Researcher: The target is a CheY-like receiver domain from Algoriphagus: MQILLIEDDLLEQARFSQTLALLHFEIIIIHAEDGQEALDILTTAKTLPNLILLDLNMPRLNGIEFLKKIRTMPNLKLIPVVVFSTSTNLSDINSCYELGIASFIQKPFDHKLYKETVKSLINYWSIRTLHTITPK

The starting binder is a nanobody, numbered sequentially along its chain: EVQLVESGGGLVQPGGSLRLSCTASGMEFINYVLGWYRQAPGNQRELAATINHHGNAKYADSVKGRFTISRDKNTVYLQMNSLKPEDTAVYYCHLVFFTEDMEELEYWGQGTQVTVSS

Where do they meet?

Modeller: Mainly along the target helix running from L10 to L22. The binder's CDR1 lies against target S17 and Q18, CDR2 reaches from L10 to strand residue H31, and CDR3 extends from L11 to H111 on another helix. All structures and binding outcomes here are computed, and none is measured.

Researcher: What does A57P+E104M do?

Modeller: Predicted affinity falls sharply. Binder A57 in CDR2 only grazes target L10, and E104 in CDR3 grazes L11 and R15, yet the mutant has no reliable pose. Proline may distort CDR2, but these marginal contacts don't settle the cause.

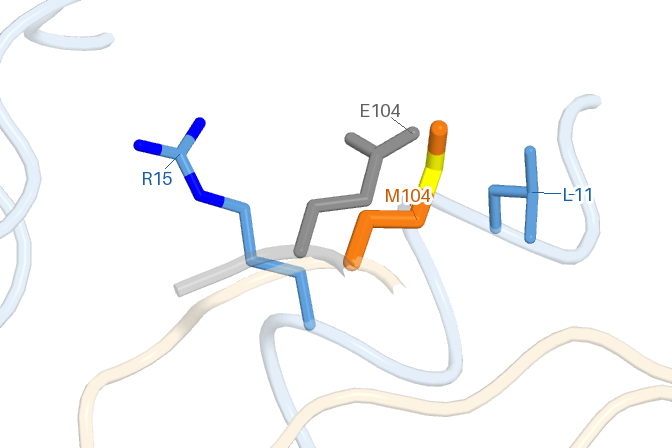
E104M beside target L11 and R15, with old side chains gray, new ones orange and target residues blue. In every panel, a dashed line is a polar contact in that particular model; the description keeps to bonds found in a majority of the models.

Researcher: And H53N+H54T in CDR2?

Modeller: It comes out far behind in the prediction. Both histidines hydrogen-bond to target S17, while binder H53 rests on A14 and H54 also bonds to target H31. The smaller replacements may not span those gaps, though no dependable pose emerges to show it.

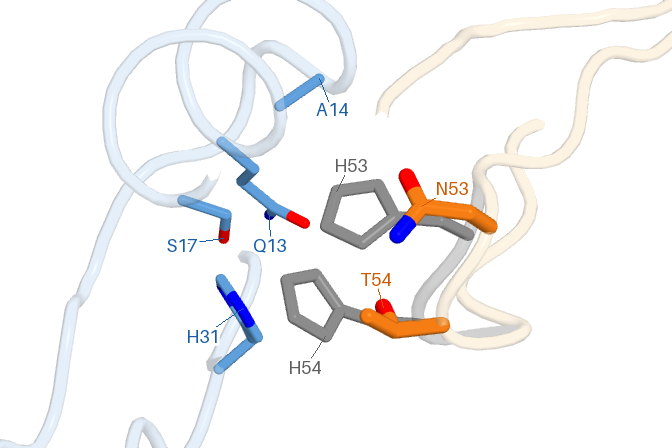
H53N+H54T with target Q13, A14, S17 and H31.

Researcher: What about Y32I+H54F?

Modeller: Predicted binding is improved, making this the baseline. Binder F54 trades the histidine's hydrogen bonds for packing against target Q13, I29 and H31, while I32 in CDR1 makes no lasting contact. A nonpolar ring plausibly suits that patch, although neither mutation appears alone.

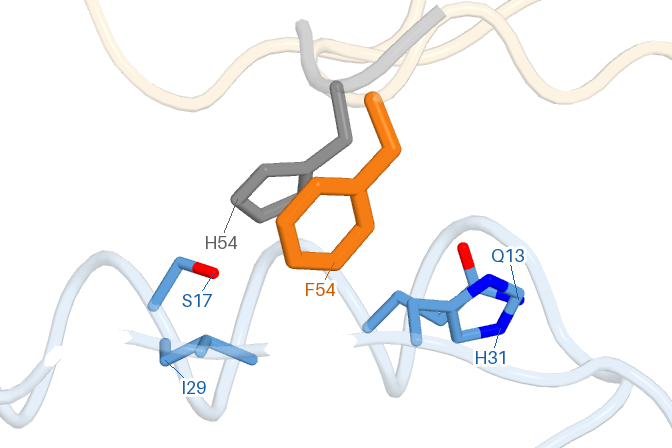
H54F with target Q13, S17, I29 and H31.

Researcher: How does D101K+E104K fare?

Modeller: It is predicted to be tolerated, with no real gain, so the baseline stays. In CDR3, position 101 loses its faint touch on target H111, and K104 still brushes L11. Charge seems to matter little at these fringe positions.

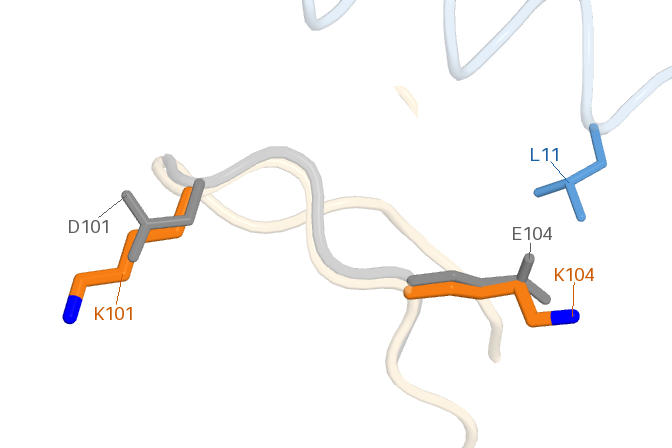
D101K+E104K near target L11.

Researcher: And T99D+M102L, also in CDR3?

Modeller: Predicted affinity rises, and both mutations carry forward. Binder L102 keeps methionine's packing on target T19, L22 and H111 and its backbone hydrogen bond to H111, adding Q18 but dropping R15, Y114 and K115. Position 99 stays peripheral. The less flexible leucine may fit better, but the contacts don't clearly explain the gain.

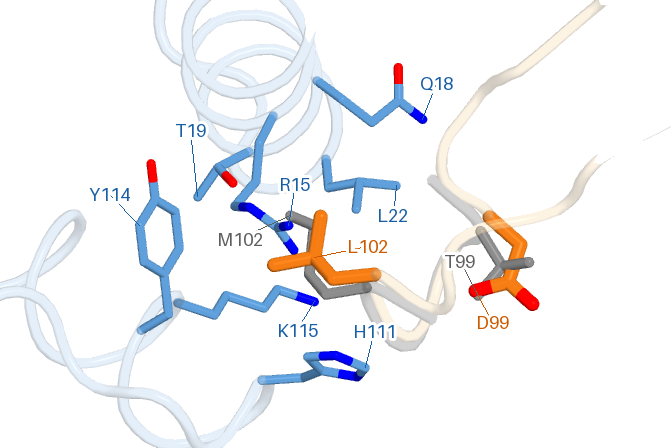
T99D+M102L with target Q18, T19, L22 and H111.

Researcher: What happens with N52T+F54A?

Modeller: That design is inferior by the score. Binder T52 still lies against target L10 but lacks asparagine's hydrogen bonds to Q13 and the L10 backbone. A54 scarcely reaches target H31, and neighbouring binder H53 loses its hold on the helix. Shortening both side chains apparently loosens CDR2.

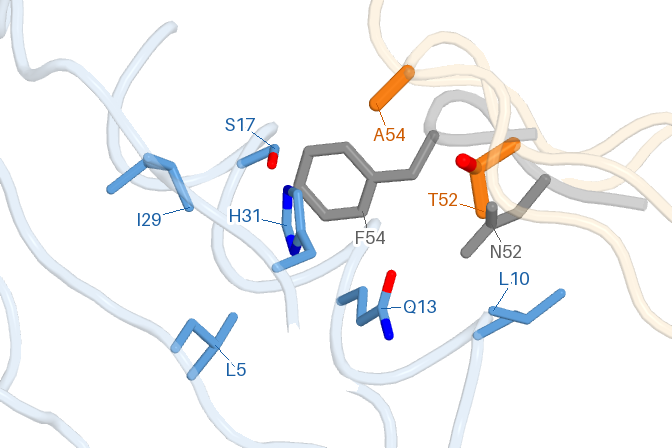
N52T+F54A with target L10, Q13, I29 and H31.

Researcher: What of N31D+V33A in CDR1?

Modeller: It is predicted to be severely damaging, leaving no trustworthy pose. In the baseline, binder N31 hydrogen-bonds to target Q18 and the S17 backbone, and V33 covers L11. Aspartate lacks the amide's hydrogen-bond donor and alanine offers less nonpolar surface, so either could be responsible.

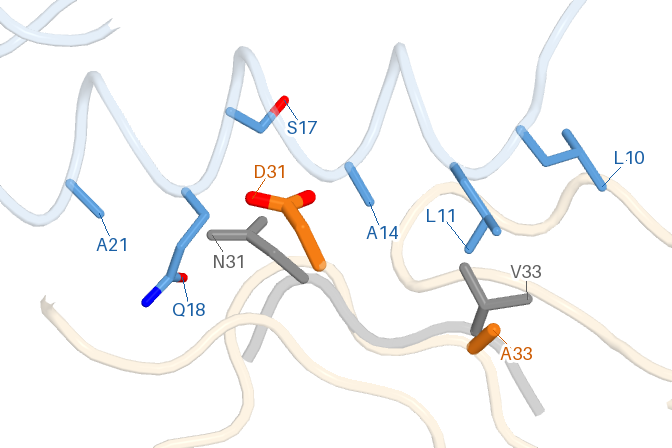
N31D+V33A with target L11, S17 and Q18.

Researcher: And I51V+D101L?

Modeller: Predicted binding is essentially unchanged, so neither is kept. Before and after, binder position 51 only skims target L10, and 101 skims H111. Both probably contribute little directly.

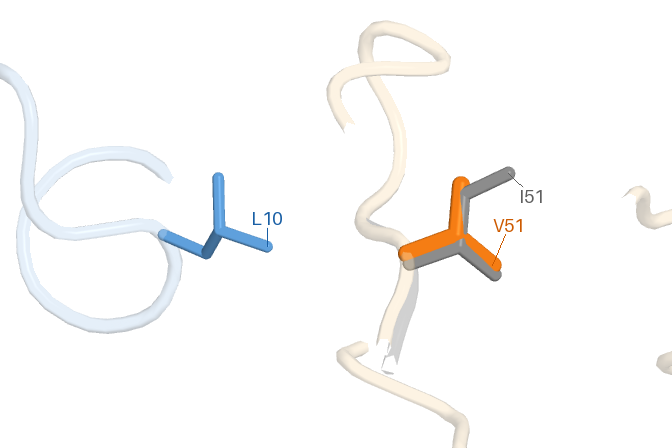
I51V near target L10.

Researcher: How about F29S+N56T?

Modeller: It comes out ahead in the prediction and becomes the baseline. Binder S29 hydrogen-bonds to target Q18, where phenylalanine had no stable contact, while N31 lets go of Q18. T56 keeps the bond to target Q13, loses the one to H31 and adds packing on L10 and Q13. Threonine's hydroxyl and methyl seem suited to this mixed surface, though S29 may share the credit.

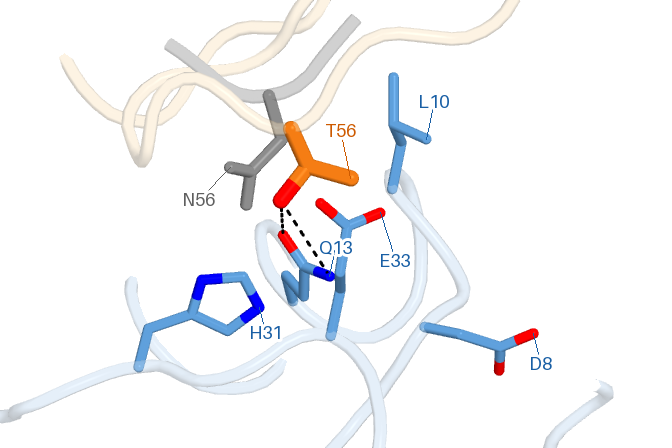
N56T with target L10, Q13, H31 and E33.

Researcher: What does T56I+D99T give?

Modeller: Predicted affinity falls. Binder I56 packs against target L10 and H31 but cannot hydrogen-bond to Q13, and N52 loses its bond to the L10 backbone. That suggests the hydroxyl is useful, although reverting the peripheral position 99 may also cost something.

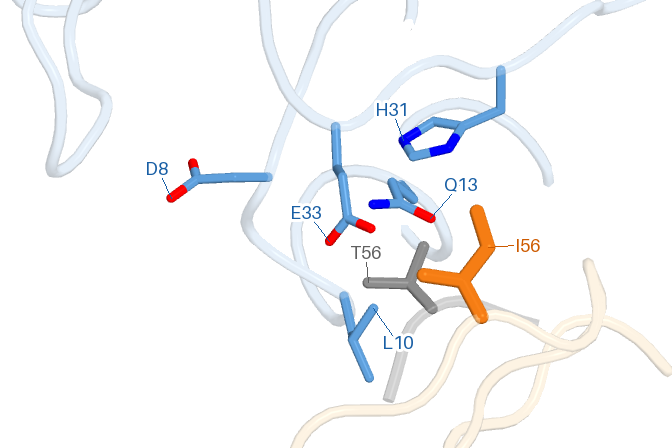
T56I with target L10, Q13, H31 and E33.

Researcher: And F98V+E103Q in CDR3?

Modeller: Predicted binding is reduced. Binder V98 retains target L11, R15 and Q18, including the backbone hydrogen bond to Q18, but no longer reaches A14. Position 103 stays marginal beside H111. Valine is probably too short to cover the helix as the ring does.

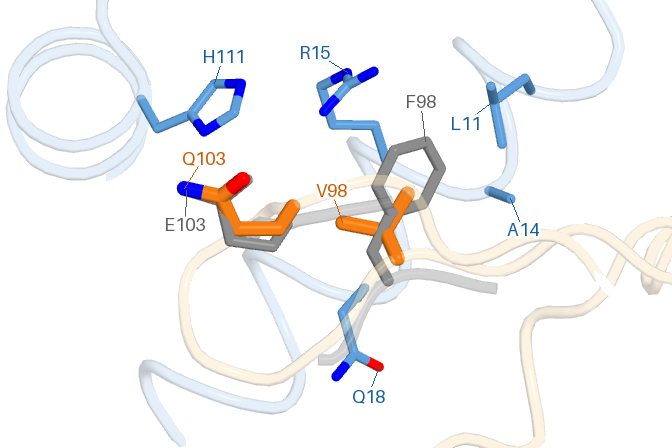
F98V+E103Q with target L11, A14, R15, Q18 and H111.

Researcher: What about F54L+L102G?

Modeller: It comes out behind in the prediction. Binder L54 keeps target Q13 and H31 but misses I29. G102 gives up the packing on Q18, L22 and H111, along with the backbone hydrogen bond. Lost bulk at either end of the interface could explain it.

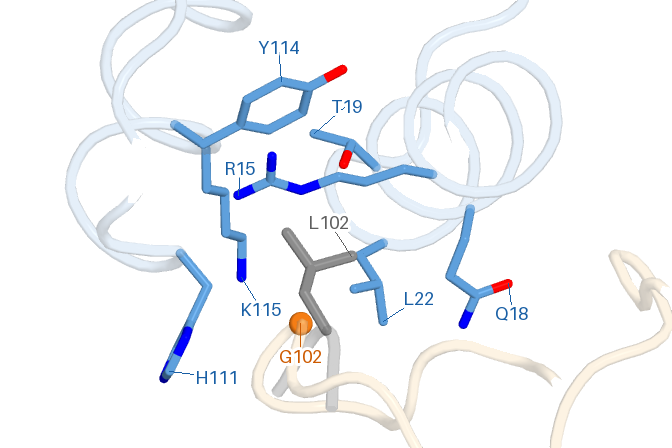
L102G with target Q18, T19, L22 and H111.

Researcher: How does N31A+E104I do?

Modeller: Predicted affinity falls steeply, and no credible pose remains. In the baseline, binder N31 rests on target S17 and E104 hardly meets L11. Alanine may weaken CDR1's hold. However, both nonpolar replacements at 104 occur in designs with large predicted losses, whereas lysine is tolerated, so the cause is unresolved.

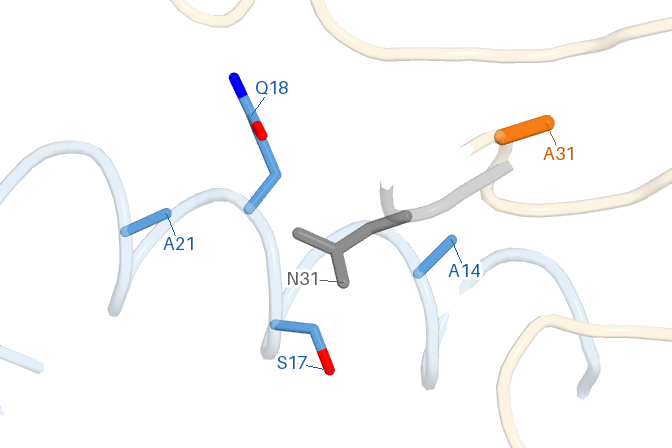
N31A laid onto the earlier design's pose, with target A14, S17, Q18 and A21.

Researcher: And T50L+F98M?

Modeller: It is about level by the score, so the baseline stands. Binder position 50 remains at the edge of target L10. M98 loses packing on A14 and Q18 but keeps L11, R15 and the backbone bond, while binder N31 regains Q18 and E100 bonds to target K115. These gains and methionine's length may compensate for the missing ring.

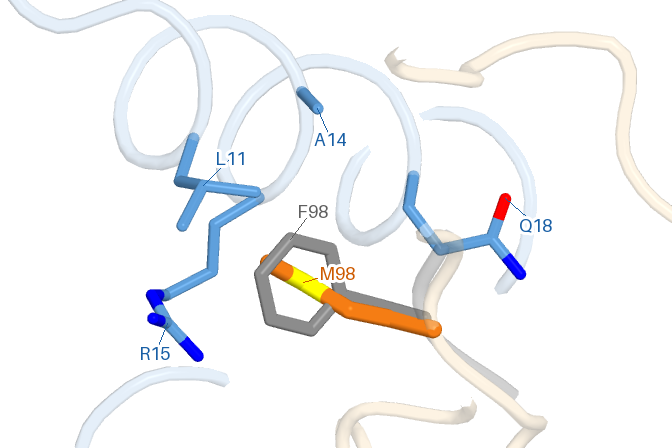
F98M with target L11, A14, R15 and Q18.

Researcher: What happens with N31T+V33L?

Modeller: The pair is predicted to be damaging. Binder T31 keeps target S17 and adds a hydrogen bond to Q18, and L33 covers L10 and L11 as valine does. Binder N52, however, loses its bond to the L10 backbone. The larger leucine may crowd it, but that is only an inference.

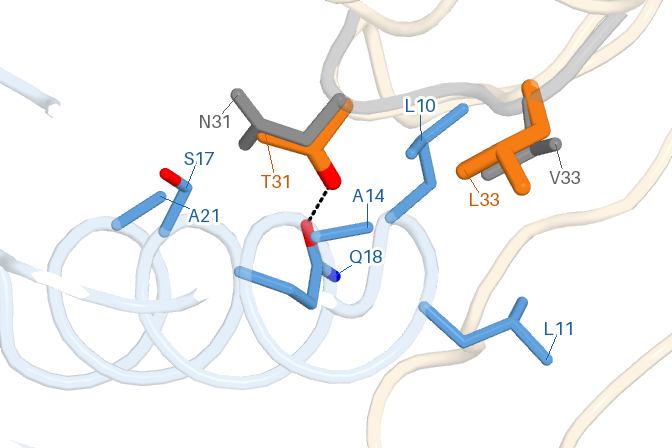
N31T+V33L with target L10, L11, S17 and Q18.

Researcher: Which design is best overall?

Modeller: The one carrying F29S+Y32I+H54F+N56T+T99D+M102L, with a confidently modelled interface and predicted binding far better than the start: EVQLVESGGGLVQPGGSLRLSCTASGMESINIVLGWYRQAPGNQRELAATINHFGTAKYADSVKGRFTISRDKNTVYLQMNSLKPEDTAVYYCHLVFFDEDLEELEYWGQGTQVTVSS

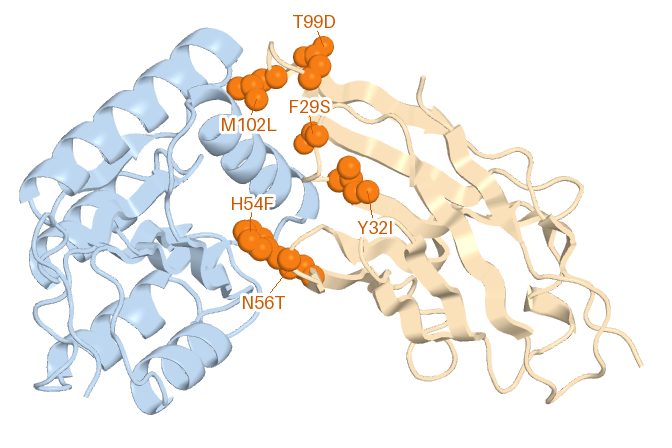
The final complex, with the target pale blue, the binder pale orange and the side chains that differ from the start as orange spheres.

Researcher: What does this target want from a binder?

Modeller: The predictions favor nonpolar cover along its helix, edged with hydrogen bonds. Binder V33, V96 and a large side chain at 98, phenylalanine or methionine, cover target L11. An aromatic ring at 54 reaches target I29 and H31, and leucine at 102 sits against L22 and H111. On the polar side, they favor binder N52 and T56 for target Q13, H53 and N31 for S17, and S29 for Q18.

They disfavor shrinking 54, 98 or 102 to small side chains, removing CDR2's hydrogen-bonding groups, and replacing N31 or V33. Proline at 57 and nonpolar residues at 104 are also suspect, while 50, 51 and 101 look permissive. Since all mutations come in pairs, each single-position preference remains an inference.